Scientist: The target is replication factor A protein 3 from Nosematidae: MFVNTLSNSENKNVSVIGTIEKIDNDIVFLQCGKNEIMIRHNGLDSYKTKNVRVRGIVENGILVEHVVCKIPDDFDINLYERFVEINTKFQSIF

The starting design is a 68-residue minibinder: SEAARMKRGILVILKYKTLTEQKDYVKAMIGILKAFLKDPSVSKKDKKEYRKVLKFAQKAQAKLAKMN

Predicted structure:
């Protein structure tokens, strides 16, 4: 499930695509549109591109990393935000 | 699987959403799938499934482009 906020996703397996804002100890701060996502990383080897996709489980409002993918620098973050918005409306239908 | 859920998502938006929403959703999905296919850490098995969904999404995009 692709999301742009961790709200209402506690203990769920989710994916976030966003831009690395900063890294502070074991936390990567990822900008996803207007939202800031905190990621508990498992090593920084995969956090070397401007944009990343992180998949993991939400624990206490932090995304605990399981998989990190590189995302191209020219990835359309605005289109991703719209994609998530449309996707969220599916959840309300089901 | 993630690929199966992504395909199911496309099928659902094609039934329930406006043409503009369908076009935007499919375009975004294609971008995500292409990014996954470029990442060497994604397994060959997963890439094979993502390619199938990419082909499906590209066919849907072409069909949507012919609609008003």
């Amino acid at each position: 499930m692709f999301v742009n906020t961790l709200s209402n996703s506690e203990n769920k397996n989710v994916s976030v695509i966003g831009t690395i804002e900063k890294i502070d100890n074991d936390i990567v701060f990822l900008q996803c549109g207007k939202n800031e996502i905190m990621i508990r990383h498992n090593g920084l080897d995969s956090y070397k591109t401007k944009n990343v996709r992180v998949r993991g489980i939400v624990e206490n409002g932090i995304l605990v990393e399981h998989v990190v993918c590189k995302i191209p620098d020219d990835f359309d973050i605005n289109l991703y935000e719209r994609f998530v918005e449309i996707n969220t409306k599916f959840q309300s239908i089901f | 699987s993630e690929a199966a859920r992504m395909k199911r998502g496309i099928l659902v938006i094609l039934k329930y959403k406006t043409l503009t929403e369908q076009k935007d959703y499919v375009k975004a999905m294609i971008g995500i799938l292409k990014a996954f296919l470029k990442d060497p850490s994604v397994s060959k098995k997963d890439k094979k499934e993502y390619r199938k969904v990419l082909k499906f999404a590209q066919k849907a995009q072409a069909k949507l482009a012919k609609m008003n």

Where do they meet?

Colleague: Two binder helices cover a hydrophobic surface that includes target F83, I86 and F90, and reach strands bearing target R53 and R55. The structures and outcomes are all computed predictions, not measurements.

Scientist: Binder loop residue D39 rests on target C69 and hydrogen-bonds to the backbone of target K70. What does D39Y do?

Colleague: It is predicted to be very harmful, leaving the binder without a reliable placement. Tyrosine may be too bulky to preserve that hydrogen bond.

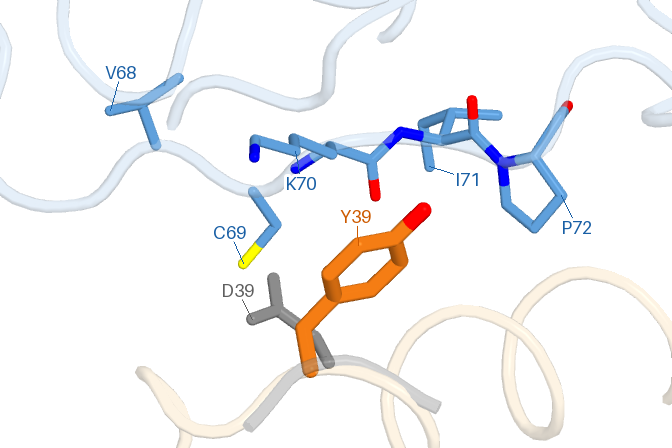
D39Y is shown near target C69 and K70, with the old side chain gray, the new one orange and target residues blue. These views use one predicted model apiece and draw its polar contacts as dashes; the text counts only contacts that most of the models share.

Scientist: In the binder's second helix, F36 lies against target F2 and R53. What about F36L?

Colleague: Predicted binding is far weaker, and the docking is uncertain. Leucine probably cannot replace the ring's broad surface.

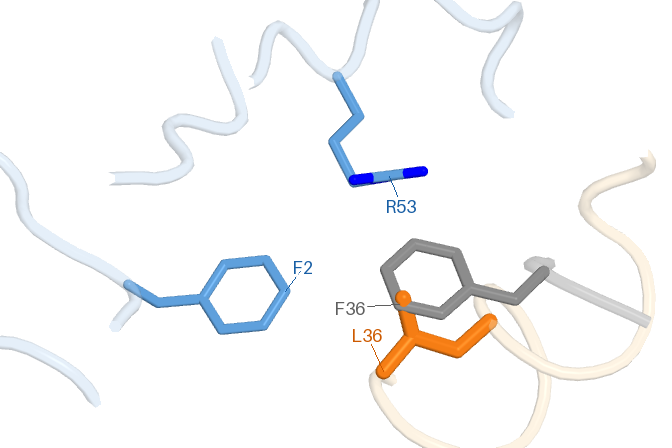
F36L is shown with target F2 and R53.

Scientist: In the first helix, binder E2 forms salt bridges with target R53 and R55. And E2D?

Colleague: This candidate is expected to be a much weaker binder. No dependable complex emerges. The charge is unchanged, so shorter reach is the likely problem.

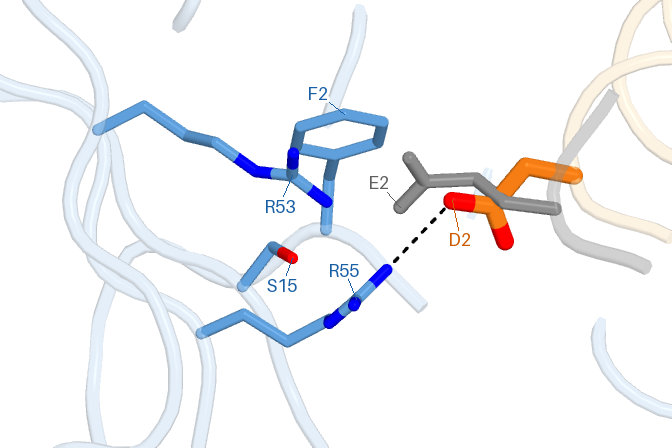
E2D is shown with target R53 and R55.

Scientist: Binder loop residue K17 leans on target I86 and F90. How does K17D fare?

Colleague: Predicted binding is much weaker, with no clear bound arrangement. Aspartate may put a negative charge too near hydrophobic side chains.

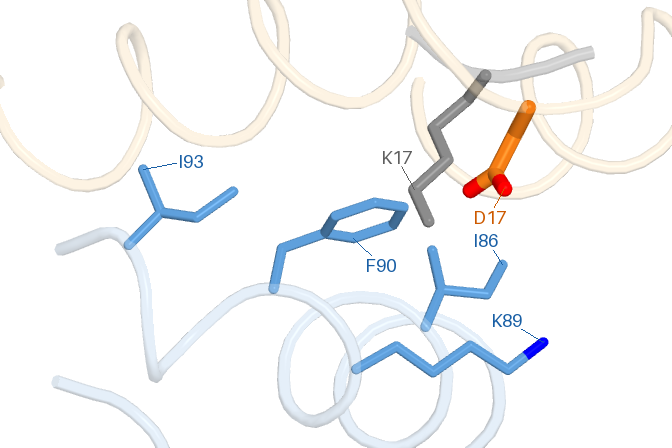
K17D is shown with target I86 and F90.

Scientist: Binder T20, in the second helix, grazes target R82. What about T20S?

Colleague: It is predicted to be helpful and joins the parent sequence. Serine has no lasting contact with the target, so the contacts don't explain the gain.

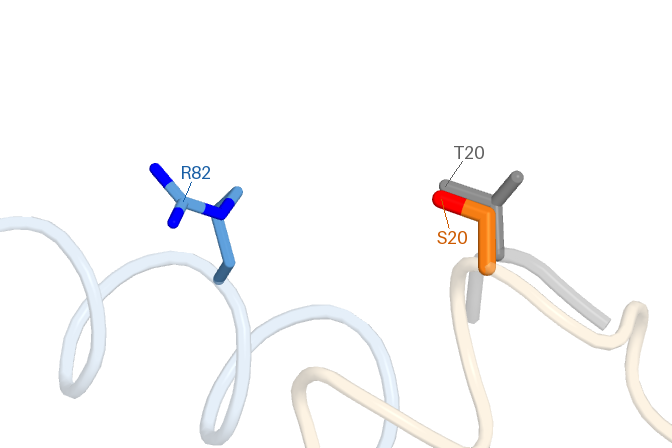
T20S is shown with target R82.

Scientist: Further along that helix, K38 has no regular target partner. And K38E?

Colleague: The mutation is predicted to be harmless, but isn't kept. Glutamate only brushes target P72, suggesting that charge matters little here.

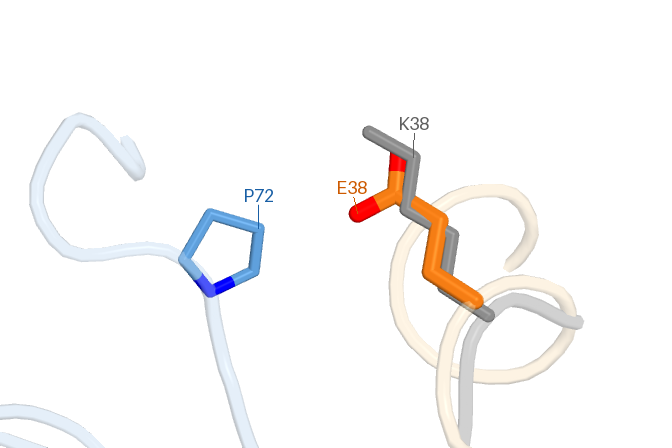
K38E is shown with target P72.

Scientist: Binder I13, in the first helix, sits against target I86 and F90. What does I13V do?

Colleague: Predicted binding is stronger, and the mutation is carried forward. Valine just grazes target I86, and binder V12 loses target F94. Reduced contact doesn't readily explain the benefit.

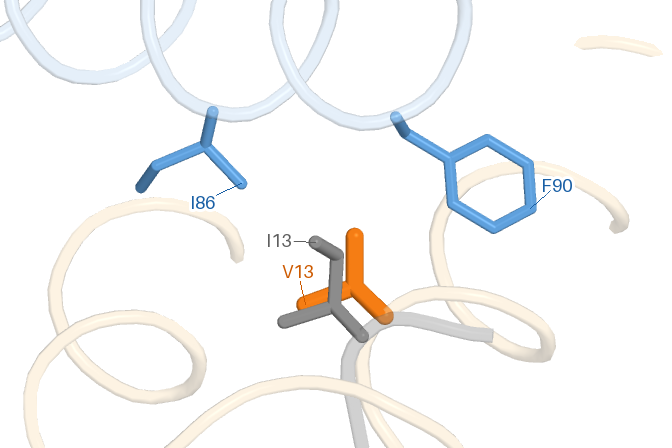
I13V is shown with target I86 and F90.

Scientist: Binder K17 still touches target I86 and F90. What about K17G?

Colleague: This candidate is expected to be a stronger binder and becomes the parent sequence. Glycine hardly touches target F90, and binder D24 leaves target L79. However, binder R8 hydrogen-bonds to the backbone of target I93, and binder R8 and V12 gain contact with target F94. A flexible, uncharged loop residue may let the first helix settle without aspartate's penalty.

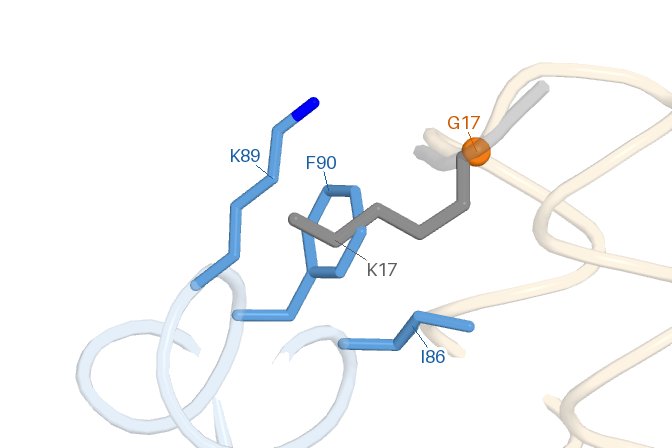
K17G is shown with target I86 and F90.

Scientist: Binder D24, in the second helix, forms a salt bridge with target R82. And D24R?

Colleague: It is predicted to be harmful. Arginine rests on target L79 instead, and binder D39 loses its packing against target K70. Replacing an attractive pair with like charges probably accounts for the cost.

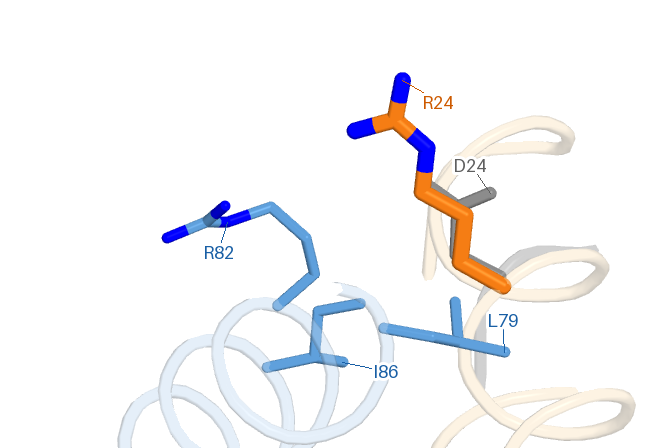
D24R is shown with target L79 and R82.

Scientist: Binder F36 now lies against target R53 and C69. What does F36L do in this parent sequence?

Colleague: Predicted binding is weaker. Leucine keeps both partners, but may fit them less well than a flat aromatic ring.

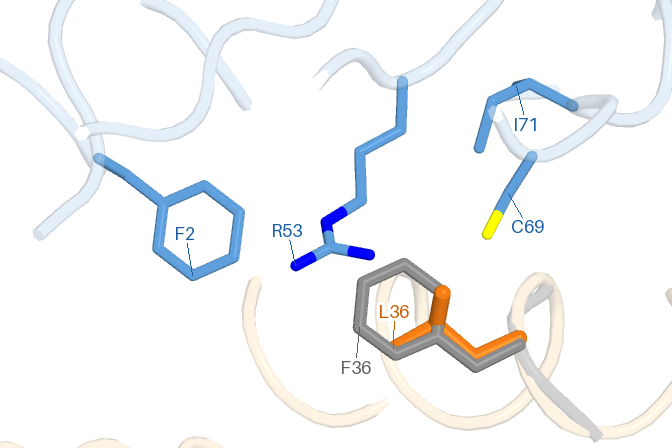
F36L is shown with target R53 and C69.

Scientist: Binder E21, in the second helix, touches target I86 and F90 and forms a salt bridge with target K89. What about E21L?

Colleague: It is predicted to be very harmful. Leucine keeps the hydrophobic contacts but loses the salt bridge, a likely cause. Binder R8 also releases target I93 and F94, while binder V13 trades target I86 for F90.

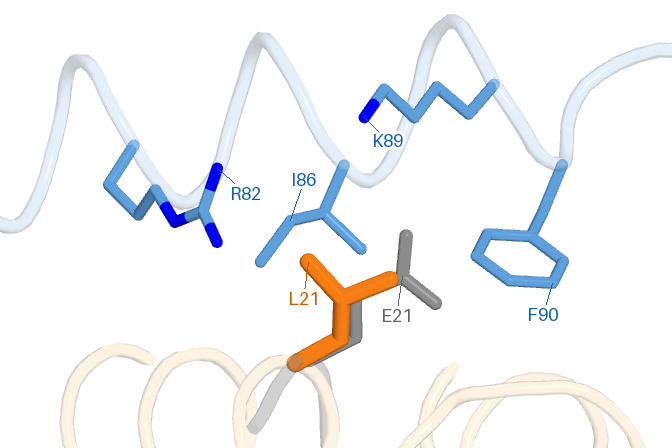
E21L is shown with target I86, K89 and F90.

Scientist: Binder V12, in the first helix, nestles against target F90, I93 and F94. And V12I?

Colleague: Predicted binding is about the same, so valine stays. Isoleucine touches target F90 and F94, and its extra carbon apparently adds little.

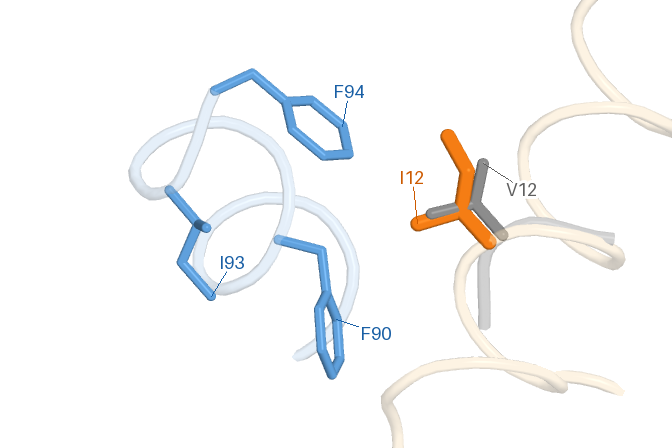
V12I is shown with target F90, I93 and F94.

Scientist: Binder D39 now rests on target K70 and still hydrogen-bonds to its backbone. How does D39I fare?

Colleague: The candidate is expected to be a weaker binder. Isoleucine touches target C69, but its side chain cannot hydrogen-bond, which may loosen this region. Binder E2 also loses its salt bridge to target R55.

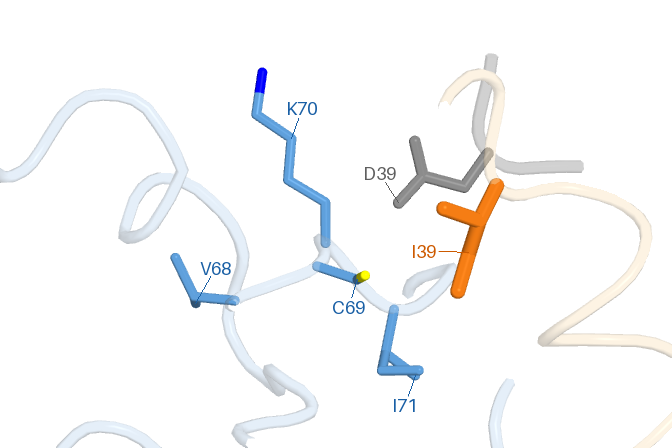
D39I is shown with target C69 and K70.

Scientist: Binder Y16, in the first helix, covers target F90 and I93. What about Y16Q?

Colleague: It is predicted to be harmless, though it isn't adopted. Glutamine reaches the same residues, so the ring seems dispensable, even with binder R8 losing target I93 and F94.

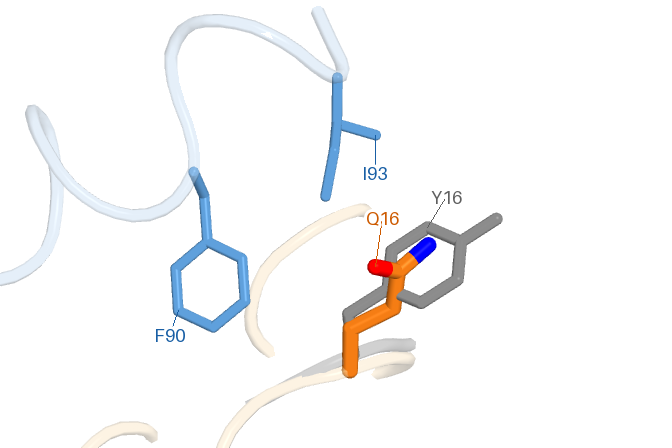
Y16Q is shown with target F90 and I93.

Scientist: Binder loop residue S41 skims target V68. And S41A?

Colleague: Predicted binding is essentially unchanged, and serine remains. Alanine makes no persistent target contact, suggesting a peripheral position.

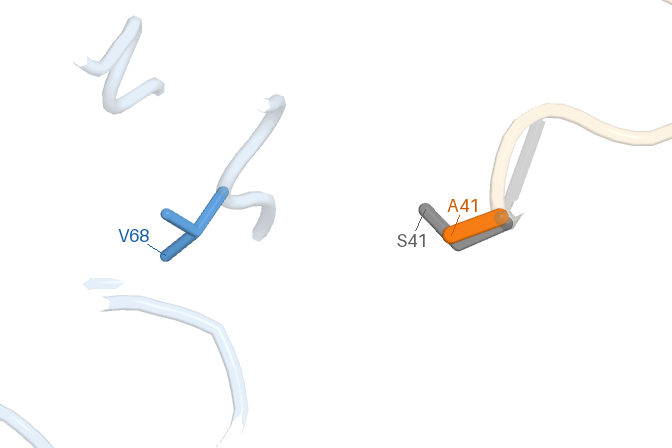
S41A is shown with target V68.

Scientist: Binder A28, in the second helix, sits on target L79 and F83. What does A28G do?

Colleague: It is predicted to be neutral and isn't retained. Glycine touches both only lightly. Shifts elsewhere, such as binder V13 meeting target F90, may compensate.

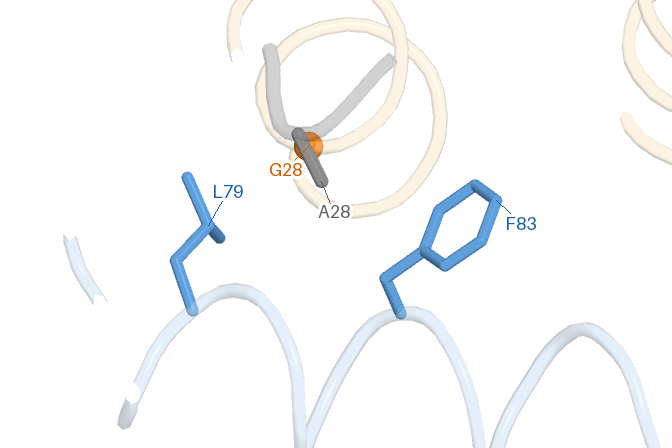
A28G is shown with target L79 and F83.

Scientist: Returning to binder D39 and its hydrogen bond to target K70, what about D39G?

Colleague: Predicted binding is weaker. Glycine has no stable target partner, and binder E21 and F36 lose target F90 and C69, respectively. With large and small replacements both costly, aspartate's hydrogen bond probably matters.

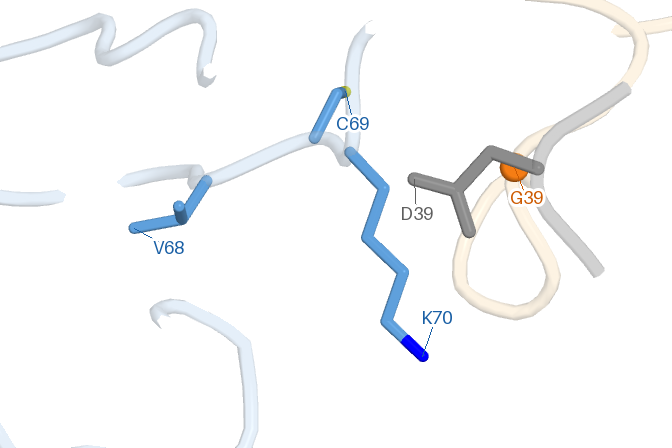
D39G is shown with target C69 and K70.

Scientist: Binder A35, in the second helix, rests against target P72. And A35E?

Colleague: That candidate is expected to be a far weaker binder. Glutamate touches target P72 and F75. Binder D39 now pairs with target R53, while binder E2 loses its salt bridges to target R53 and R55. A larger, charged residue on this hydrophobic patch may shift the binder.

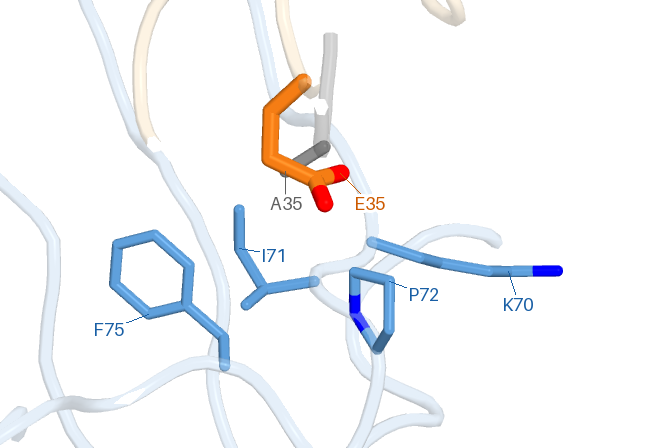
A35E is shown with target P72 and F75.

Scientist: Binder E21 contacts target I86, F90 and K89. How does E21D fare?

Colleague: Predicted binding is comparable, so glutamate stays. Aspartate touches target I86 and forms salt bridges with target R82 and K89. Set beside E21L, this suggests that charge matters more than length here.

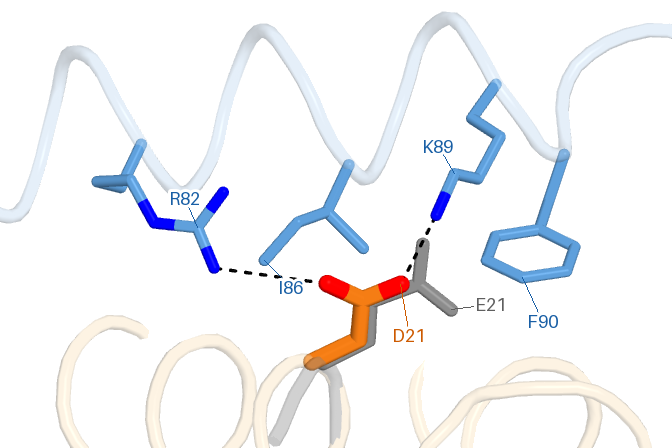
E21D is shown with target R82, I86 and K89.

Scientist: Which candidate is best overall?

Colleague: The one combining T20S, I13V and K17G, which is expected to be a far stronger binder than the start: SEAARMKRGILVVLKYGTLSEQKDYVKAMIGILKAFLKDPSVSKKDKKEYRKVLKFAQKAQAKLAKMN

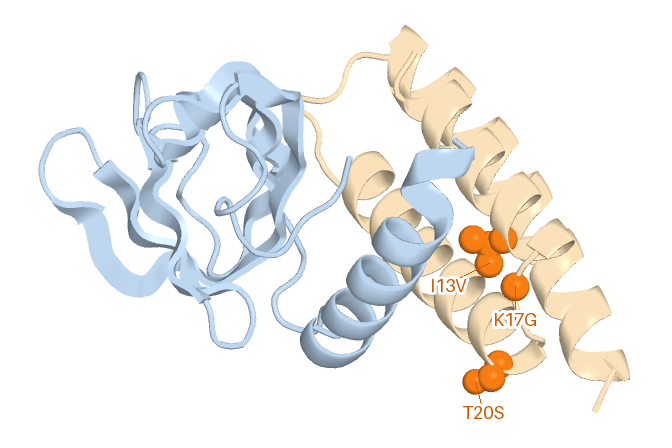
The final complex is shown with the target pale blue, the binder pale orange and the changes I13V, K17G and T20S as orange spheres.

Scientist: What does this target want from a binder?

Colleague: The predictions favor a hydrophobic center with polar anchors around it. Binder Y25, M29 and I32 gather around target F83, and Y25 hydrogen-bonds to target N87, although no mutation tests those positions. Binder V12 covers target F90, I93 and F94, aromatic F36 lies on target R53 and C69, and small A35 fits against target P72.

The favored anchors are acidic: a long glutamate at binder position 2 for target R53 and R55, either acid at 21 for target K89, aspartate at 24 for target R82, and aspartate at 39 for the backbone of target K70. Valine at binder position 13, glycine at 17 and serine at 20 are also preferred. The predictions argue against removing those acids, shortening binder E2, replacing binder F36 with leucine, or placing an acid at binder position 17 or 35.